# Shaping a minibinder for a 4'-phosphopantetheinyl transferase domain

The target is a 4'-phosphopantetheinyl transferase domain-containing protein from unclassified Candidatus Omnitrophota.

Target sequence: MISNGVDLIELKKAKNIYRAHKRCLDSFFSLQEIAYIQKSRNAHERFAILLAAKESVFKAVCRLETGLSVFKDIEVVLERGNYFSVKFSGLSKKPKVAFSIIKNKKYVVVQCVGT

Starting minibinder: MSEESREIAELLERLLENLRRQYPHGRFRAFHPRRGRFVEPSEVRSPEEISDELKIVPEGEDPEAVARSARRARLR

Folding the sequences together gives this model.
């Protein structure tokens, strides 16, 4: 079975969301994810990418009745070769996922496909 | 068609193209639940349609079943 999820975030809105949650990122993101976000001069863009990635994964796997409940249960990992993978917390069966990321000056779109 | 609508249509076109390239046998299409039909990227009018409404459905899947089973997280 192929499942997928898509999310789109306007970068202007992502910047506002990032500023509003900057002091409590650990409620939503792992330490590795926070480091990835904060090492960039454009932290809000990395924040937007990871937020859209987590949302797309959540949409893709919600059909599986996996007990997934919070964004922290999904860790987005930057792999060698500049692609993302995921780690799941508390899941007994872990779908393989692949991402496609499209960005321009206004928007980030992330698509997740699970098999 | 407005400039924003054109930009959004291009993003959806690129998304579908990338998906079809990676999974050519899937033949993915965008289903609009409120319209009850598949739509072309040129028919999308807002970014919220991509994020909140459209379902990307592989050929052979029931689009209504995909729409019913894929619930949106209410985390934001």
């Amino acid at each position: 079975m192929i499942s997928n999820g898509v999310d789109l975030i306007e970068l202007k809105k992502a910047k506002n969301i990032y500023r509003a949650h900057k002091r409590c990122l650990d409620s939503f993101f792992s330490l590795q994810e926070i480091a990835y976000i904060q090492k960039s001069r454009n932290a809000h863009e990395r924040f937007a990418i990871l937020l859209a990635a987590k949302e797309s994964v959540f949409k893709a796997v919600c059909r599986l009745e996996t007990g997934l409940s919070v964004f922290k249960d999904i860790e987005v990992v930057l792999e060698r070769g500049n692609y993302f993978s995921v780690k799941f917390s508390g899941l007994s069966k872990k779908p393989k996922v692949a991402f496609s990321i499209i960005k321009n000056k206004k928007y980030v779109v992330v698509q997740c496909v699970g098999t | 068609m407005s400039e924003e609508s054109r930009e959004i249509a291009e993003l959806l076109e690129r998304l579908l193209e990338n998906l079809r390239r990676q999974y050519p046998h899937g033949r993915f299409r965008a289903f609009h639940p409120r319209r009850g039909r598949f739509v072309e990227p040129s028919e999308v009018r807002s970014p919220e349609e991509i994020s909140d409404e459209l379902k990307i459905v592989p050929e052979g899947e029931d689009p209504e079943a995909v729409a019913r089973s894929a619930r949106r997280a209410r985390l934001r």

All structures and binding effects here come from a computer model, and none has been measured.

## The terminal helices and neighboring loops

What does V66→K + S69→E + R76→K do in the binder's third helix and tail? Predicted binding is weaker, so the starting design remains the reference, the best design so far and the base for the next mutant. Binder R76 forms a salt bridge with target D7 and rests against target I9, and lysine keeps neither contact despite its matching charge. Binder K66 moves closer to target R63, while E69 loses the serine's contact with it. The losses may outweigh the gain, but the three effects cannot be separated.

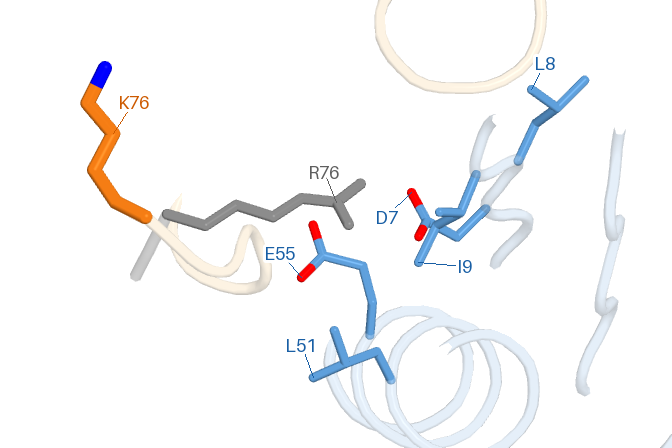
R76→K near target D7, I9 and E55, with the old side chain gray, the new one orange and target residues blue. Here and below, any dashes link polar atoms that lie close in one sampled model; the discussion ignores those that don't recur across predictions.

Does reversing a charge in the first helix, E4→R, matter? Predicted affinity is about the same, and the reference stays. The glutamate's hydrogen bond to target Y107 gives way to an arginine that only grazes target E10 and Y107. In the binder's tail, L75 gains contact with target F47 while R76 lets go of target D7 and I9. The bond to Y107 seems dispensable.

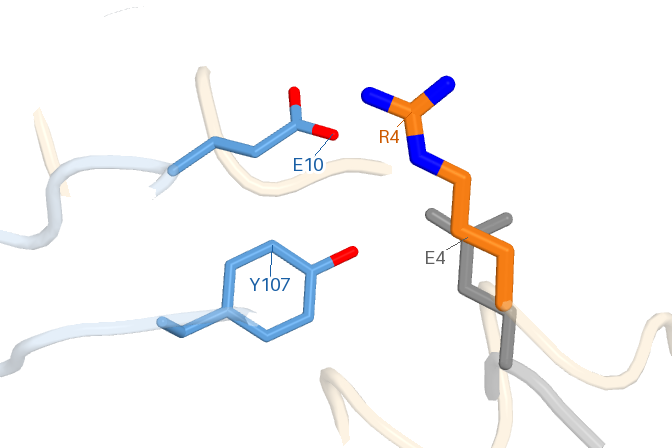
E4→R with target E10 and Y107.

How does A70→Q fare in the third helix? Predicted affinity rises sharply, and this mutant becomes the reference. Alanine hardly reaches target C62, whereas glutamine lies against target K59 and C62 and hydrogen-bonds to the backbone of target N4 and K59. Its longer reach and its amide, which can both donate and accept hydrogen bonds, probably let it bridge a strand and a helix of the target. A salt bridge also appears between binder E61 and target R63.

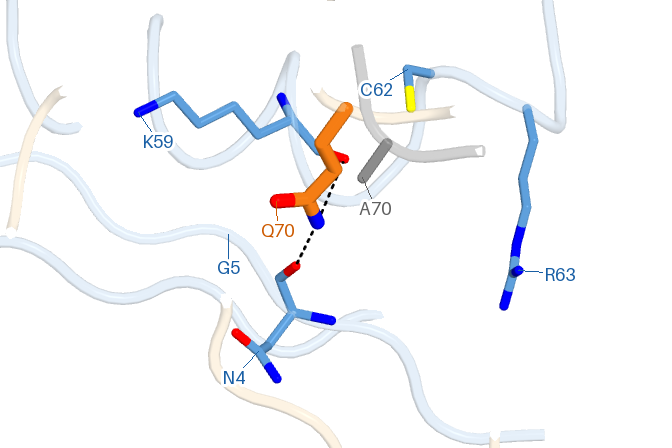
A70→Q among target N4, K59, C62 and R63.

What about E61→M, in the loop before that helix? Predicted binding is much weaker, and the glutamate stays. Uncharged methionine cannot keep the salt bridge with target R63 and offers only a glancing contact with target I2. Since this is the sole mutation, the charge pair looks like an important part of the interface.

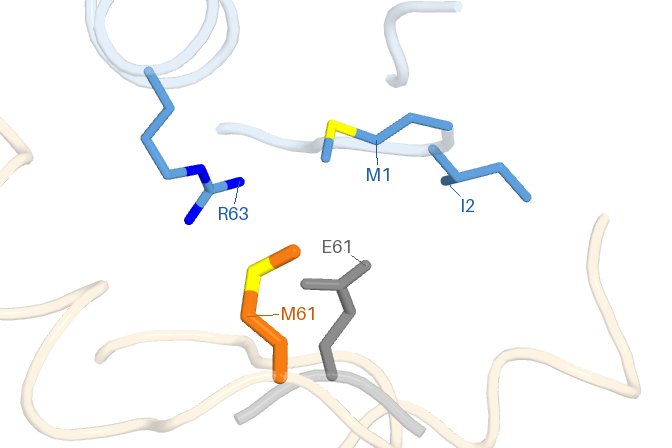
E61→M with target M1, I2 and R63.

## The first helix and the tail

What follows from I8→F + L15→N in the first helix, together with A73→N in the tail? The mutant underperforms by a wide margin in silico and is dropped. Binder F8 still meets target Y107, N15 trades target V6 for V109 while staying beside Q111, and N73 trades target C62 for F71 while staying beside F58. Placing polar asparagines against largely hydrophobic surfaces may be costly, though no single mutation can be blamed.

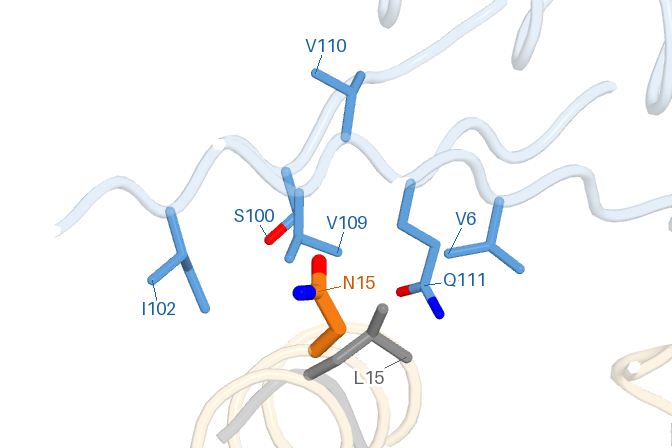
L15→N near target V6, I102, V109 and Q111.

How does the model rate L15→S + I56→L + L75→A? It finds this mutant far less likely to bind, so the reference holds. In the binder's tail, L75 lies against target K54, E55, F58, V70 and F71, and alanine holds on to none of them. Binder S15 hydrogen-bonds to target Q111 but leaves target V6, which L56 in the binder's third strand now reaches. The second helix also loses contacts with target L8. Shrinking the two leucines plausibly removes more packing than the new contacts replace.

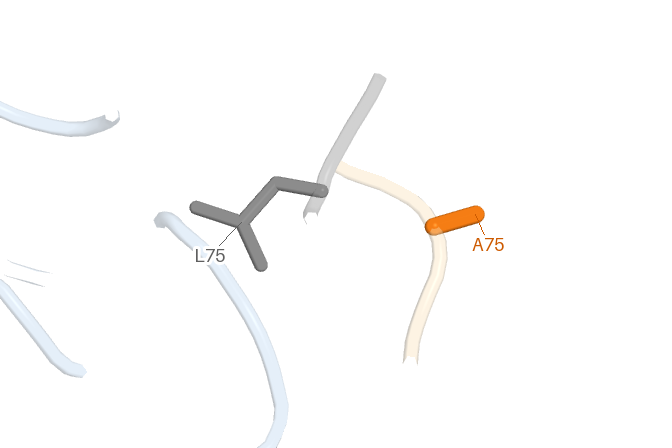
L75→A, with the old binder superimposed on the new pose.

And L19→M + Q70→R + R74→K, spread over the first helix, third helix and tail? Predicted affinity falls steeply, and none is kept. Binder M19 adds target N4 to its contact with Q111, and K74 gives up only a faint touch on target E55 and F58. Binder R70, however, finds no lasting partner, and the glutamate-free side of the interface loses the hydrogen bonds that Q70 makes to the target backbone. That loss is the likeliest cause, given how much A70→Q helps alone.

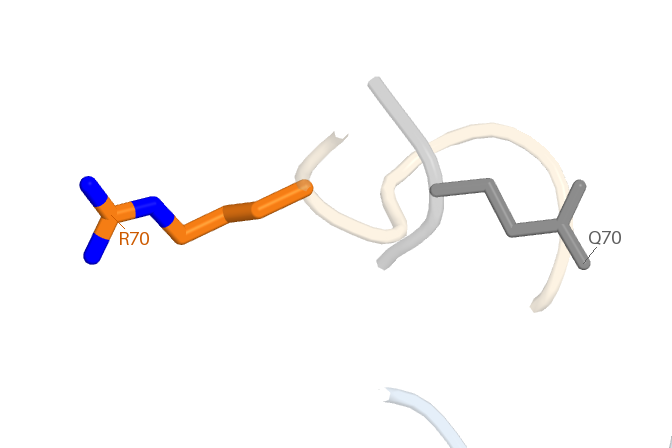
Q70→R, with the old binder overlaid on the new pose.

What does L15→F do on its own? It is expected to reduce affinity greatly, so leucine remains. Phenylalanine sits against target V6 and Q111 just as leucine does, so the contacts do not explain the result. One possibility is that a broad, rigid ring fits poorly between the binder's helix and the target's strands.

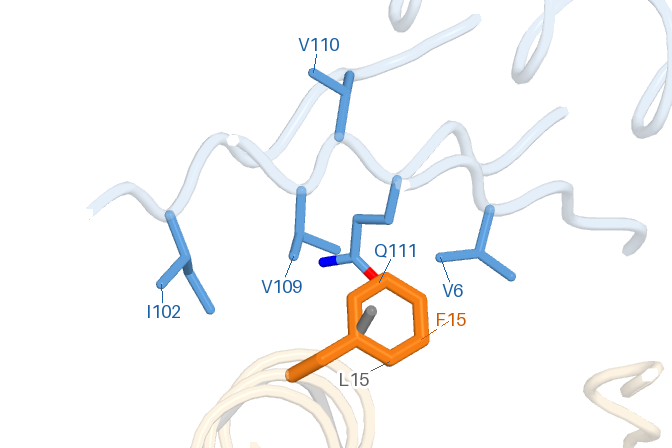
L15→F beside target V6, I102, V109 and Q111.

Where does S51→E + S69→L + L75→D lead? Predicted binding is far weaker, and the reference is unchanged. The model cannot place this binder reliably, so only the old contacts offer clues. Binder S51, in the second helix, touches target L8 and has a backbone hydrogen bond with target K59, while binder S69 merely brushes target C62. Binder L75 covers a patch that includes target F58, F71 and the acidic E55, probably a poor home for aspartate.

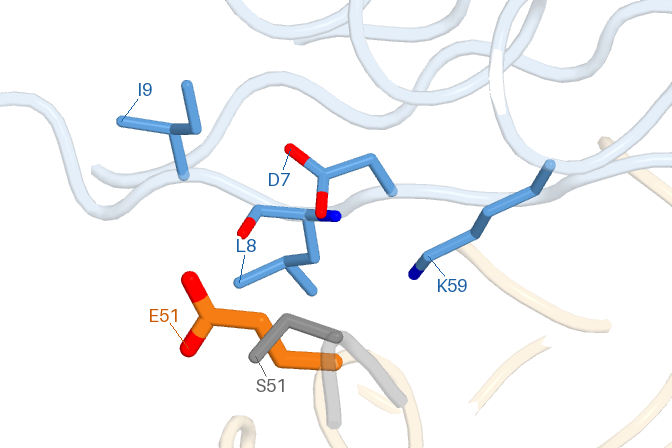
S51→E with target D7, L8, I9 and K59.

How does a positive charge in the first helix, L15→K, play out? The mutant underperforms in silico and is set aside. Lysine hydrogen-bonds to target S100 and runs along target I102, V109 and Q111, but it loses the leucine's contact with target V6. Binder E4 and E48 also end up near the like-charged target E10. The new bonds may not repay the cost of putting a charge among hydrophobic neighbors.

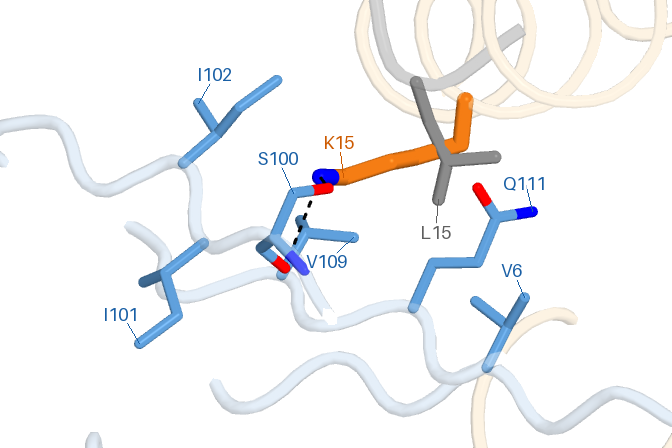
L15→K among target V6, S100, I102, V109 and Q111.

What happens one turn earlier, with L11→I? Predicted binding is stronger, and the mutation joins Q70 in the reference. Isoleucine touches the same target residues as leucine, Y107 and V109, so the visible changes lie elsewhere. Binder L15 gains target V109, binder Y23 gains target I2 and binder P47 gains target E10, although binder I56 no longer packs against target N4. Branching closer to the backbone may subtly reseat the helix.

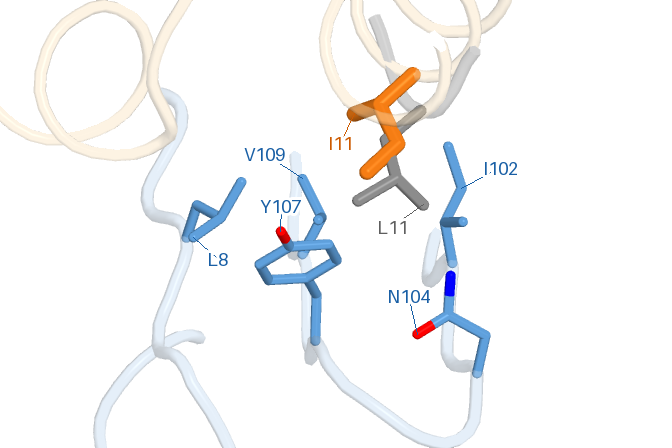
L11→I near target I102, Y107 and V109.

With that reference, what does L15→R bring? Predicted affinity falls a long way, and leucine is retained. Arginine keeps contact with target V6, V109 and Q111 and adds a hydrogen bond to Q111, but loses target I102. As with the other replacements here, the site seems to prefer the size, shape and nonpolar character of leucine.

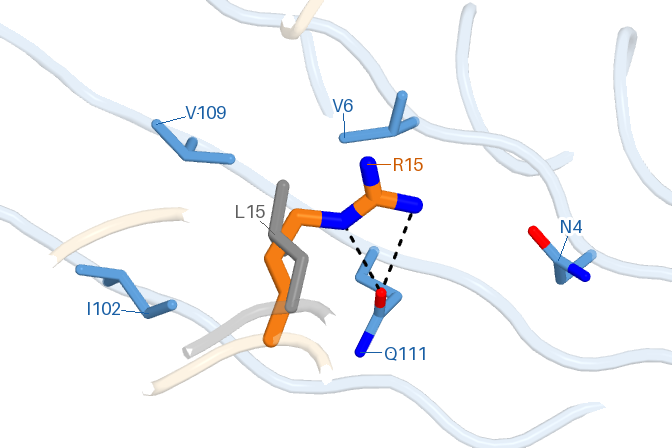
L15→R with target V6, I102, V109 and Q111.

## The second helix and its neighbors

What is the effect of S51→L in the second helix? By the model, the mutant is much less likely to bind, so serine stays. Leucine touches target D7, giving up both the contact with target L8 and the backbone hydrogen bond with target K59. Binder L15 also loses target V6, and binder R74 approaches the like-charged K59. The larger side chain probably pushes the binder out of a close fit.

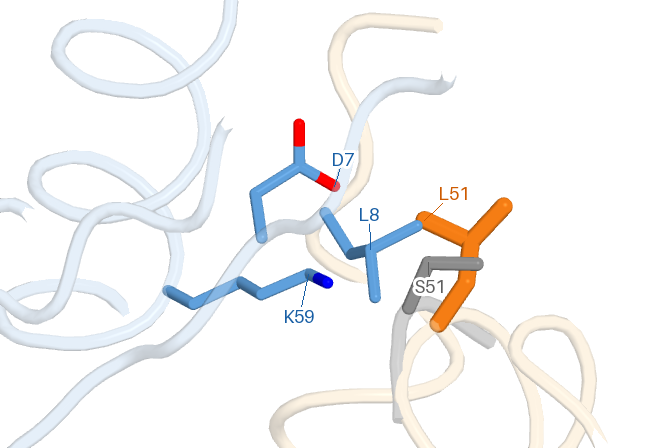
S51→L beside target D7, L8 and K59.

How does V39→I + S51→A + I56→L compare? Predicted binding is essentially unchanged, and the mutations are not adopted. Binder position 39, in a loop, has no stable target contact in either form. Binder A51 preserves the serine's contacts with target L8 and K59, and binder L56 keeps the backbone hydrogen bond with target N4, though some contacts lapse elsewhere. This suggests that small size matters more than the hydroxyl at position 51.

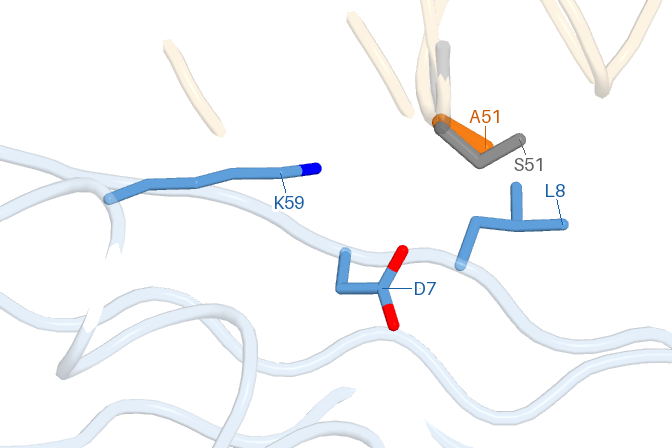
S51→A beside target D7, L8 and K59.

What comes of P47→I + E61→P + R71→L? The combination is expected to reduce affinity severely and is discarded. No trustworthy arrangement of the complex emerges. In the reference, P47 in the second helix rests on target L8, E10 and Y107, E61 pairs with target R63, and R71 in the third helix leans on target F58. Losing the E61 charge is a likely contributor, as E61→M suggests, and removing one proline while adding another may also disturb the backbone.

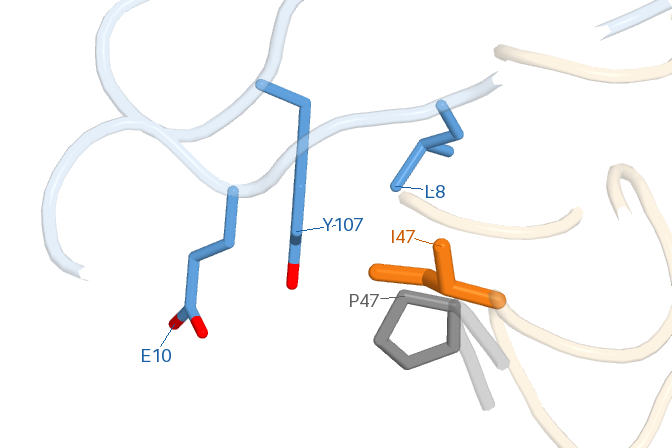
P47→I with target L8, E10 and Y107.

Back along the first helix, what does S5→E + I8→L + Q22→R do? It outperforms the reference in silico and replaces it. Binder position 5 has no steady partner before or after, and binder L8 meets target Y107 as the isoleucine does. Binder Q22 only skims target S100, whereas R22 lies against target V113. Binder L75 gains target V70, while binder L19, Y23 and A73 each shed some packing. The arginine's reach may help, but no mutant isolates it.

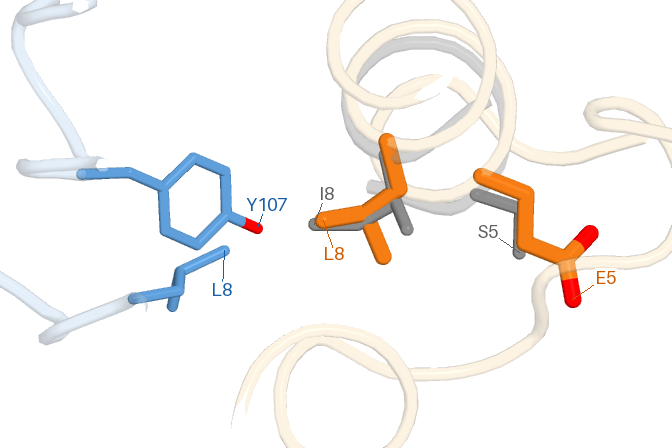
I8→L and S5→E, with target L8 and Y107.

## The whole interface

The best design carries S5→E + I8→L + L11→I + Q22→R + A70→Q. Its predicted binding is far stronger than that of the starting design, and the model is confident in its interface.

Final minibinder: MSEEERELAEILERLLENLRRRYPHGRFRAFHPRRGRFVEPSEVRSPEEISDELKIVPEGEDPEAVARSQRRARLR

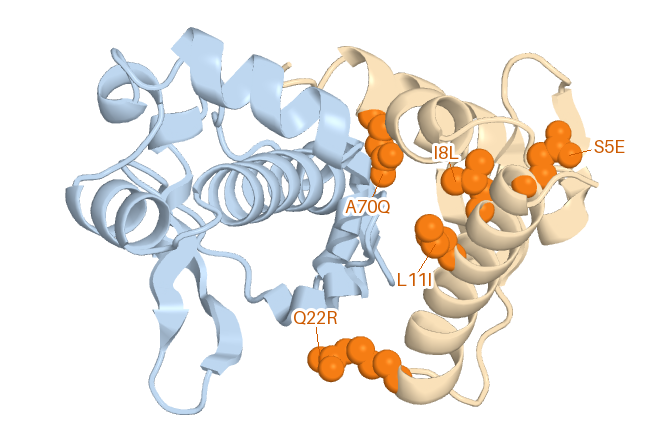
The final complex, with the target pale blue, the binder pale orange and side chains that differ from the start as orange spheres.

The predictions favor a first helix that lays aliphatic side chains on the target's strands: binder L8 on target Y107, I11 on target I102, Y107 and V109, and L15 on target V6, I102, V109 and Q111. Shape appears to count, since isoleucine beats leucine at position 11, and phenylalanine, lysine and arginine each fall short of leucine at position 15. Binder R22 extends this face to target V113, though its own contribution is uncertain.

They also favor well-placed polar groups, above all a glutamine at binder position 70 to reach the backbone of target N4 and K59, and a glutamate at 61 to pair with target R63. Binder position 51 does best with a small residue, serine or alanine, next to target L8. In the tail, the evidence comes only from combined mutations, but it supports keeping L75 against target F58 and F71, and R76 paired with target D7.

By the model, the changes to avoid in the binder are bulk at 51, a ring or charge at 15 and loss of the negative charge at 61. Less certainly, the same goes for small polar residues at 15, arginine at 70, and a small or acidic residue at 75.